The target is an alpha-crystallin B chain-like protein from Dipnotetrapodomorpha, possibly a single domain of it.

Target sequence: MKLDKDKFSVLLDVKHFSPEELNVKVVGDYIEVHAKHEERPDEHGYISREFHRRYMVPKGIDPAALTSALSPEGVLSITAPTKAPQVERSIPISRQEKPAVTGK

The site centres on a target strand that pairs with the third strand of a 94-residue minibinder. Neighbouring target strands and loops meet the binder's second helix and the loop before it.

Starting binder sequence: QPYYNPLKLKAKKLPKGKPRLTIILESEDENGVTSWAKFTFRYKPKSKKAKKKLTKLAELLSDDYKVKPVKKIDLDNPDKNYKIAKKERKKYLQ

This is the structural model for those sequences.
């Protein structure tokens, strides 16, 4: 789990799982990754793997901005920007000729 | 450094006839929230003798057998976790 000044990211090696065997969701303040595969042969019999990972979403990260991607090498990445997107725009400055004077 | 990763290994009692051994690796974050990786092995015995050994082993194990925790585990490293789980399997099945 990494939190840089520009982005939040989680990298998880999930090479033993197909995309259909993975589930990524946000529950409260946590990203939850669940994975399970059915029995498959190994050298001495059969193996089934299952995991559940939870990563706390830092404050300042919008959960709706989280995205996930699975690389060909089997690395699941979950990322979001750490700041609201900065759109460069000019904001006009208006001059007010009469200051507002209010009662206290 | 600031957090503990105690390895909790649980060997479940193997059912008679079709033995399975589940090794569970757990860690906690600084907020006490757990993550885990589970490896369920079904051993394919090559002989009646090997099958008897696995059945006898299942009768001896209790529900929540714990091993000493490892000082630090990384649940993000599946190859290392698989190696740890296989090493624990060897203690009970081979």

All structures and outcomes here are computed predictions, and none has been confirmed by experiment. Each step mutates the baseline, the best design so far. Residues belong to the binder unless marked as the target's.

## Step 1: Strand and helix

Q: What does Phe41→Met + Pro78→Arg + Tyr82→Ser do?

A: Predicted affinity falls sharply, and the starting design remains the baseline. Originally, Phe41 and Tyr82 rest against target Ile47, Tyr82 hydrogen-bonds to target Asp42, and Pro78 touches target Asp13. The mutant cannot be placed reliably on the target, so its contacts are unknown and no single mutation can be blamed.

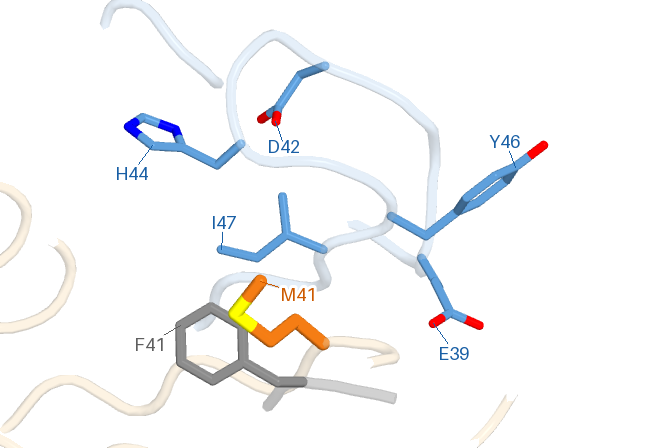
Phe41→Met, with the old side chain gray, the new one orange, and target Glu39, Asp42, His44, Tyr46 and Ile47 blue. Each close-up shows one of several predicted models, with close polar atoms joined by dashes; the text counts only contacts that most of the models share.

## Step 2: The first strand

Q: How does Asn5→Gly fare?

A: The design is predicted to bind more tightly and becomes the baseline. Neither residue keeps a contact with the target. Elsewhere, Asp29 gains packing and a hydrogen bond with target Tyr30, and Asp76 settles against target Tyr55, so the effect may be indirect.

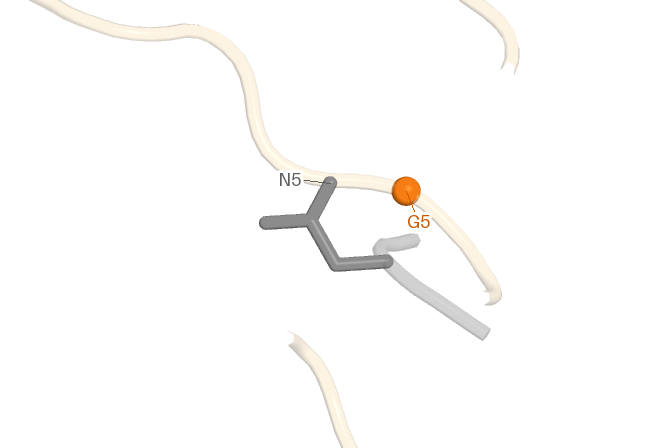
Asn5→Gly, with no target residue near enough to draw.

## Step 3: Position 18

Q: What follows from Lys18→Tyr?

A: Predicted affinity rises, and the mutation is kept. This loop position has no lasting target contact before or after, while Asp29 and Asn31 lose hydrogen bonds to target Tyr30. The contacts do not explain the gain.

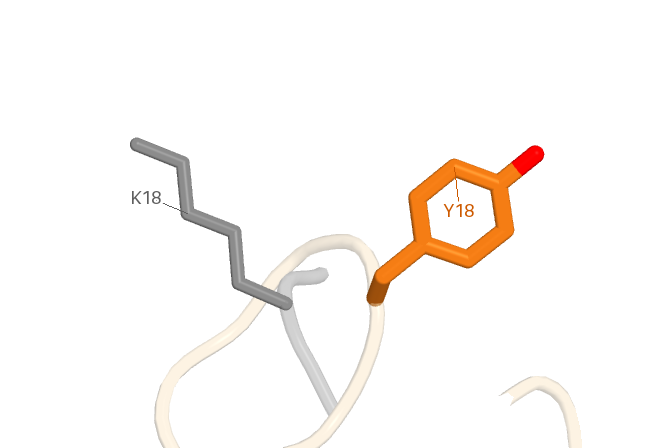
Lys18→Tyr, with no target residue within drawing range.

## Step 4: Position 35

Q: What is the effect of Ser35→Asn?

A: The design is predicted to bind more weakly, so the baseline stands. On the pairing strand, both residues lie against target Arg53 and hydrogen-bond to the backbone of target Arg54. Asparagine, however, lacks serine's hydrogen bond to target Arg53, and Leu75 stops packing against that arginine. The longer amide may fit less well in this setting.

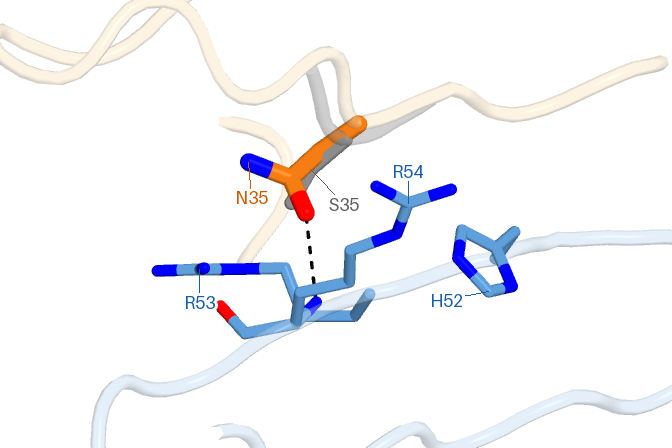
Ser35→Asn beside target His52, Arg53 and Arg54.

## Step 5: Position 41

Q: What does Phe41→Met do alone?

A: Predicted affinity falls steeply, and Phe41 stays. Both side chains meet target Ile47, so merely touching it is not enough. A flat, rigid ring probably covers this hydrophobic spot better than a flexible chain.

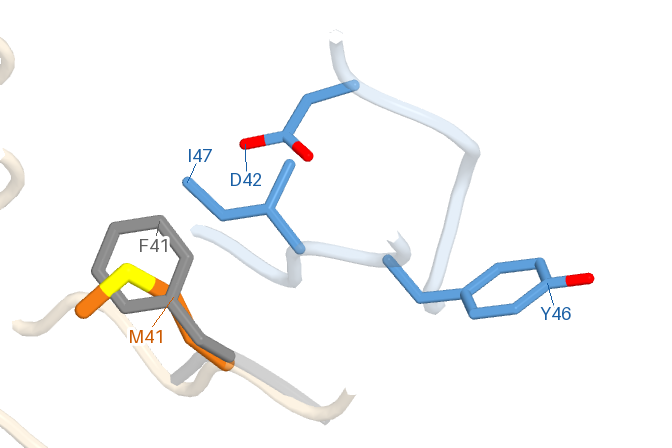
Phe41→Met near target Asp42, Tyr46 and Ile47.

## Step 6: Charged side chains

Q: How does Phe39→Glu + Tyr82→Arg + Leu93→Arg fare?

A: The design is predicted to bind much more weakly and is dropped. Glu39 keeps phenylalanine's contact with target Arg49, adds a salt bridge to it and touches target Ile47. Arg93 adds a hydrogen bond to target His44, where leucine only packed. Arg82 trades tyrosine's contact with target Ile47 for a salt bridge to target Asp13, but sits near the like charge of target Lys15. Lost aromatic packing and repulsion may outweigh the new bonds.

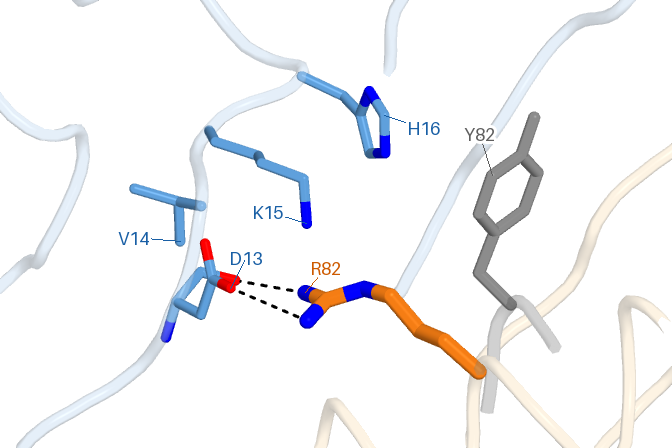
Tyr82→Arg near target Asp13, Val14, Lys15 and His16, with the old binder overlaid on the new pose.

## Step 7: Position 36

Q: What happens with Trp36→Leu?

A: Predicted affinity falls, and the baseline holds. Leucine preserves packing with target Phe51 and His52, and the backbone bond to the latter, but misses target Glu50. Leu75 also loses its packing with target Arg53. Tryptophan's broad ring probably spans this strand better.

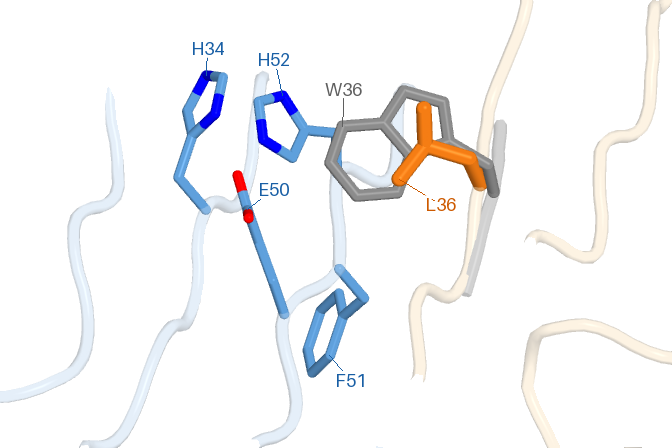
Trp36→Leu with target His34, Glu50, Phe51 and His52.

## Step 8: Loop and helix

Q: What follows from Leu75→Lys + Asp76→Asn + Leu93→Glu?

A: The design is predicted to bind far more weakly and is set aside. Asp76 forms a salt bridge with target Arg53 and rests on target Leu12, whereas neutral Asn76 only grazes them. Lys75 replaces packing against target Arg53 with a backbone hydrogen bond, and Glu93 gives up leucine's contact with target His44. The lost charge pair is a plausible cause, though it is not tested alone.

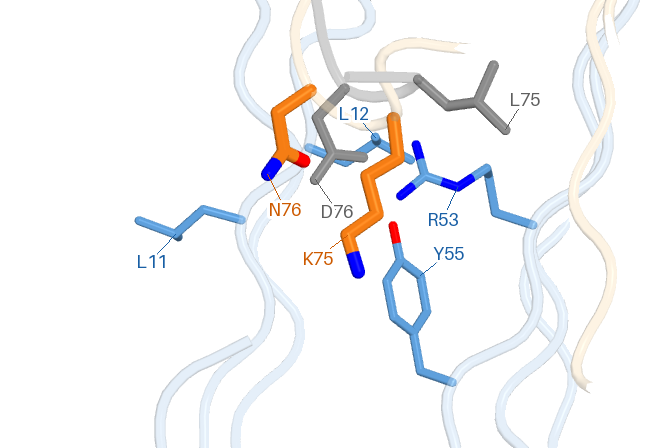
Asp76→Asn + Leu75→Lys near target Leu11, Leu12, Arg53 and Tyr55.

## Step 9: Prolines and a serine

Q: What does Pro6→Tyr + Pro15→Lys + Ser35→Asn do?

A: Predicted affinity rises, and all three mutations enter the baseline. Positions 6 and 15, in the first strand and a loop, hold no target contact in either form. Asn35 again lacks the hydrogen bond to target Arg53. Elsewhere, Asn31 bonds to target Tyr30 and Lys46 leans on target His44. Since Ser35→Asn alone is unfavourable, one or both proline replacements probably help indirectly.

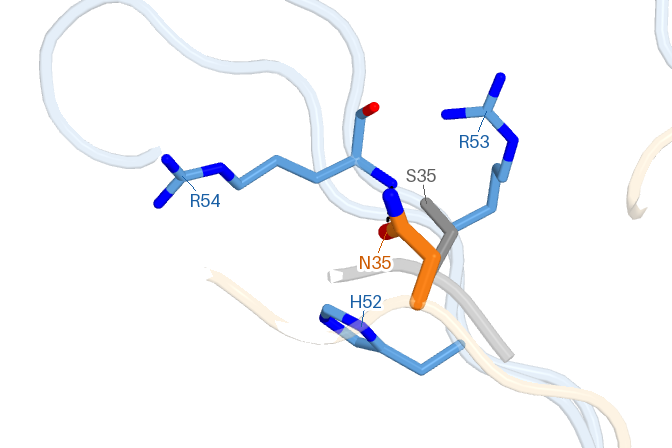
Ser35→Asn alongside target His52, Arg53 and Arg54.

## Step 10: Position 89

Q: How does Arg89→Phe fare?

A: Predicted affinity is about the same, and Arg89 stays. This helix position loses its salt bridges to target Asp42 and Glu43 and its packing with target His44. New contacts between Tyr43 and target Asp42 may help compensate.

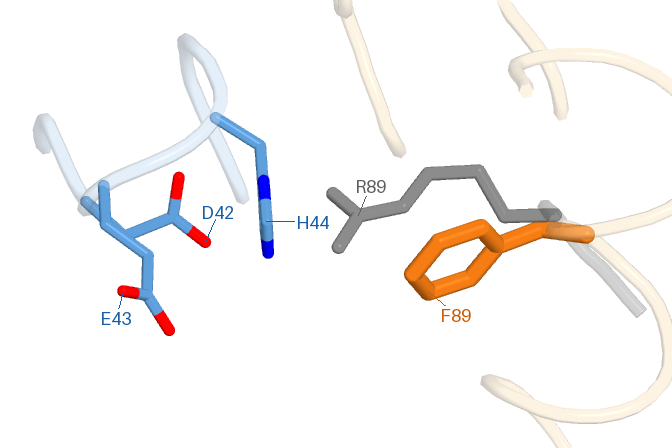
Arg89→Phe near target Asp42, Glu43 and His44.

## Step 11: Position 38

Q: What is the effect of Lys38→Ser?

A: Predicted affinity barely moves, so the baseline stands. Serine loses the salt bridge to target Glu50 but retains the packing and backbone hydrogen bond. That charge pair appears dispensable.

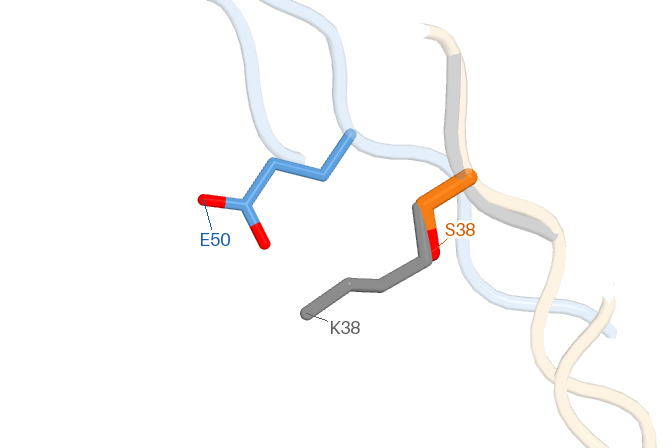
Lys38→Ser beside target Glu50.

## Step 12: Positions 75, 76 and 86

Q: What happens with Leu75→Arg + Asp76→Leu + Lys86→Ser?

A: The design is predicted to bind more weakly and is not kept. Leu76 cannot make aspartate's salt bridge to target Arg53 or hydrogen bond to target Tyr55, and Ser86 loses lysine's salt bridge to target Glu43. Arg75 gains a backbone hydrogen bond to target Arg53, apparently too little to compensate. Like step 8, this implicates Asp76 without isolating it.

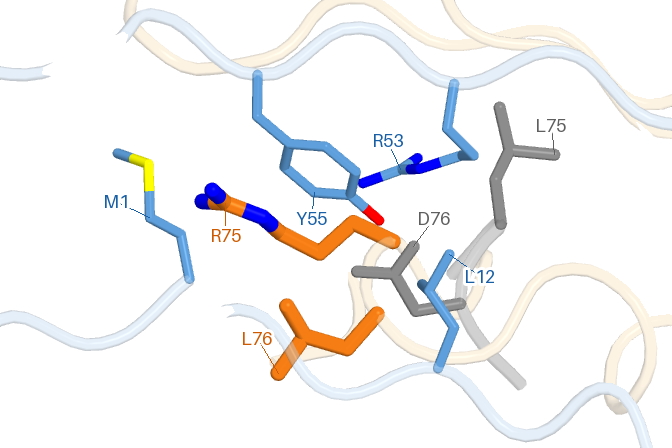
Asp76→Leu + Leu75→Arg with target Met1, Leu12, Arg53 and Tyr55.

## Step 13: Position 46

Q: What does Lys46→Gln do?

A: Predicted affinity is essentially unchanged, and Lys46 remains. Glutamine keeps this loop's hydrogen bond to target His44 without lysine's packing, suggesting that neither that packing nor the charge matters much.

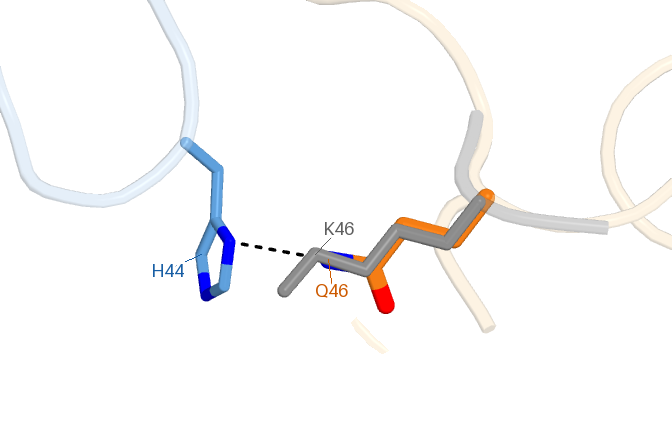
Lys46→Gln next to target His44.

## Step 14: Position 75

Q: What follows from Leu75→Phe?

A: Predicted affinity stays roughly level, and the baseline holds. Leucine only brushes target Arg53, and the larger ring likewise just skims target Leu12 and Arg53. Extra bulk seems to find little to grip.

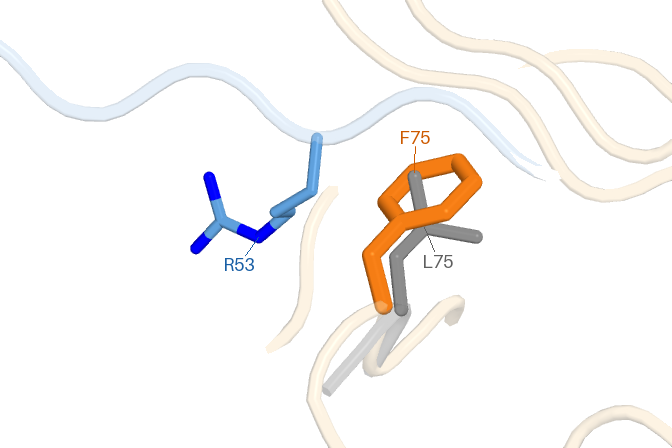
Leu75→Phe near target Arg53.

## Step 15: An acid at position 35

Q: How does Asn35→Asp fare?

A: The design is predicted to bind about as tightly, and Asn35 stays. Aspartate keeps asparagine's contacts and adds a salt bridge to target Arg53, while Asn31 loses its bond to target Tyr30. That loss, or the cost of stripping water from a charge, may cancel the benefit.

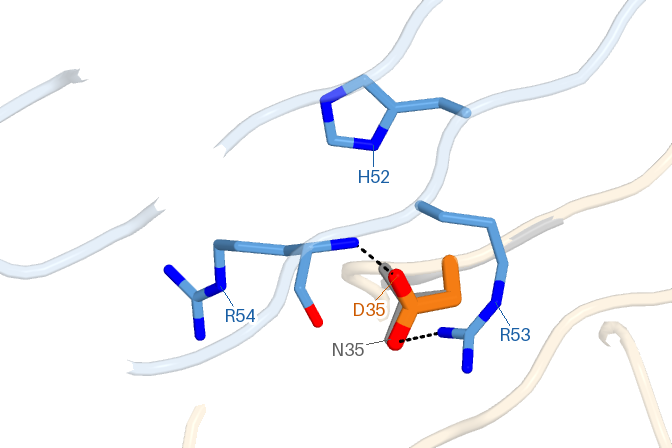
Asn35→Asp with target His52, Arg53 and Arg54.

## Step 16: Position 31

Q: What is the effect of Asn31→Tyr?

A: Predicted affinity hardly changes, and the mutation is not kept. The loop exchanges a hydrogen bond to target Tyr30 for packing against target Tyr30 and Met56, apparently an even trade.

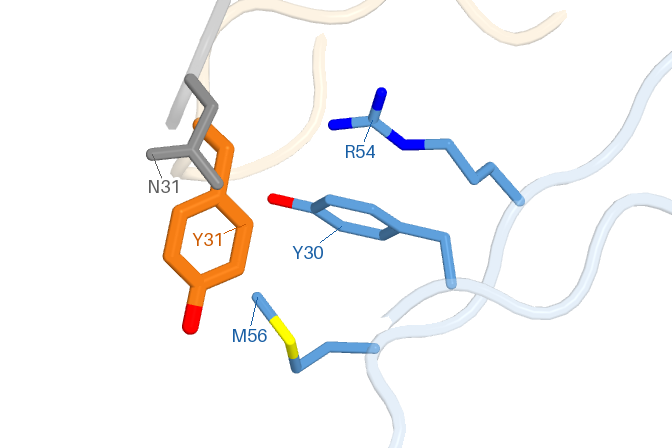
Asn31→Tyr near target Tyr30, Arg54 and Met56.

## Step 17: Along the pairing strand

Q: What happens with Phe39→Gly + Phe41→Leu + Arg42→Glu?

A: Predicted affinity falls sharply, and the baseline stands. Gly39 has no side chain to lay against target Arg49, though Leu41 still meets target Ile47. Glu42 loses arginine's salt bridge to target Glu39, and its backbone bond moves from target Tyr46 to target Ser48 as the binder shifts. Together, the mutations seem to disturb the alignment of the strands.

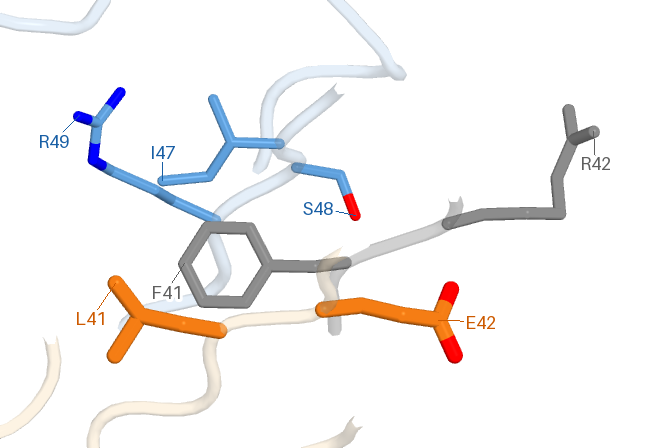
Arg42→Glu + Phe41→Leu near target Ile47, Ser48 and Arg49, with the old binder overlaid on the new pose.

## Step 18: Positions 15, 35 and 66

Q: What does Lys15→Pro + Asn35→Ser + Lys66→Gly do?

A: Predicted affinity is about unchanged, so the baseline remains. Ser35 regains its hydrogen bond to target Arg53, while Lys46 and Arg89 stop packing against target His44. Positions 15 and 66 have no stable target contact either way. Undoing two mutations from step 9 at no clear cost hints that Tyr6 matters, although Lys66→Gly clouds the comparison.

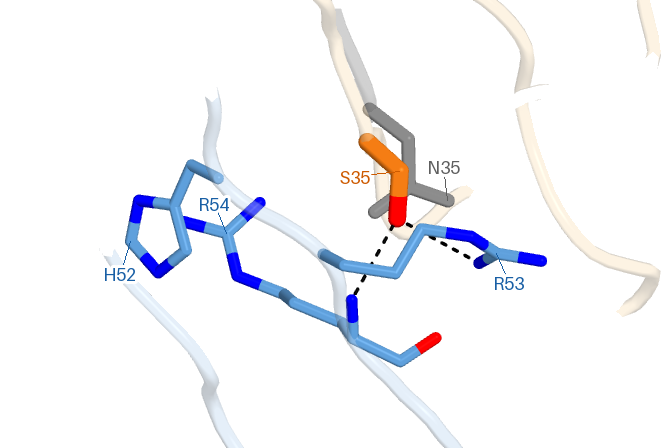
Asn35→Ser beside target His52, Arg53 and Arg54.

## What this target wants

The best design comes from step 9 and carries Asn5→Gly + Pro6→Tyr + Pro15→Lys + Lys18→Tyr + Ser35→Asn. It is predicted to bind far more tightly than the start, with a confidently modelled interface.

Final binder sequence: QPYYGYLKLKAKKLKKGYPRLTIILESEDENGVTNWAKFTFRYKPKSKKAKKKLTKLAELLSDDYKVKPVKKIDLDNPDKNYKIAKKERKKYLQ

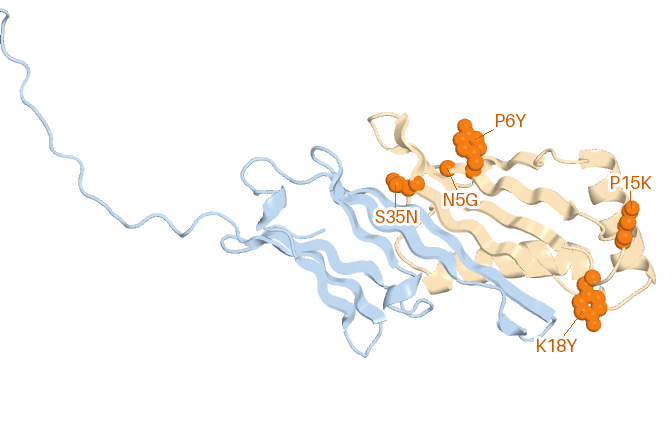
The final complex, with the target pale blue, the binder pale orange and side chains that differ from the start as orange spheres.

The predictions favour a binder strand whose positions 36, 38, 40 and 42 pair backbone to backbone with target His52, Glu50, Ser48 and Tyr46. The clearest side-chain preferences are aromatic: Phe41 against target Ile47, and Trp36 across target Glu50 to His52. Combined mutations suggest, less firmly, keeping rings at 39 and 82, a positive residue at 42 for target Glu39, and an acid at 76 for target Arg53 and Tyr55.

Positions 31, 38, 46, 75 and 89 tolerate the single replacements tried. Position 35 accommodates small polar residues, with serine ahead of asparagine when compared alone. Gains appear to come from positions outside the interface, for reasons the contacts leave unclear.

The predictions argue against replacing the central aromatics, removing the acid at 76 or placing a positive charge beside target Lys15. An added salt bridge is no guarantee of higher predicted affinity.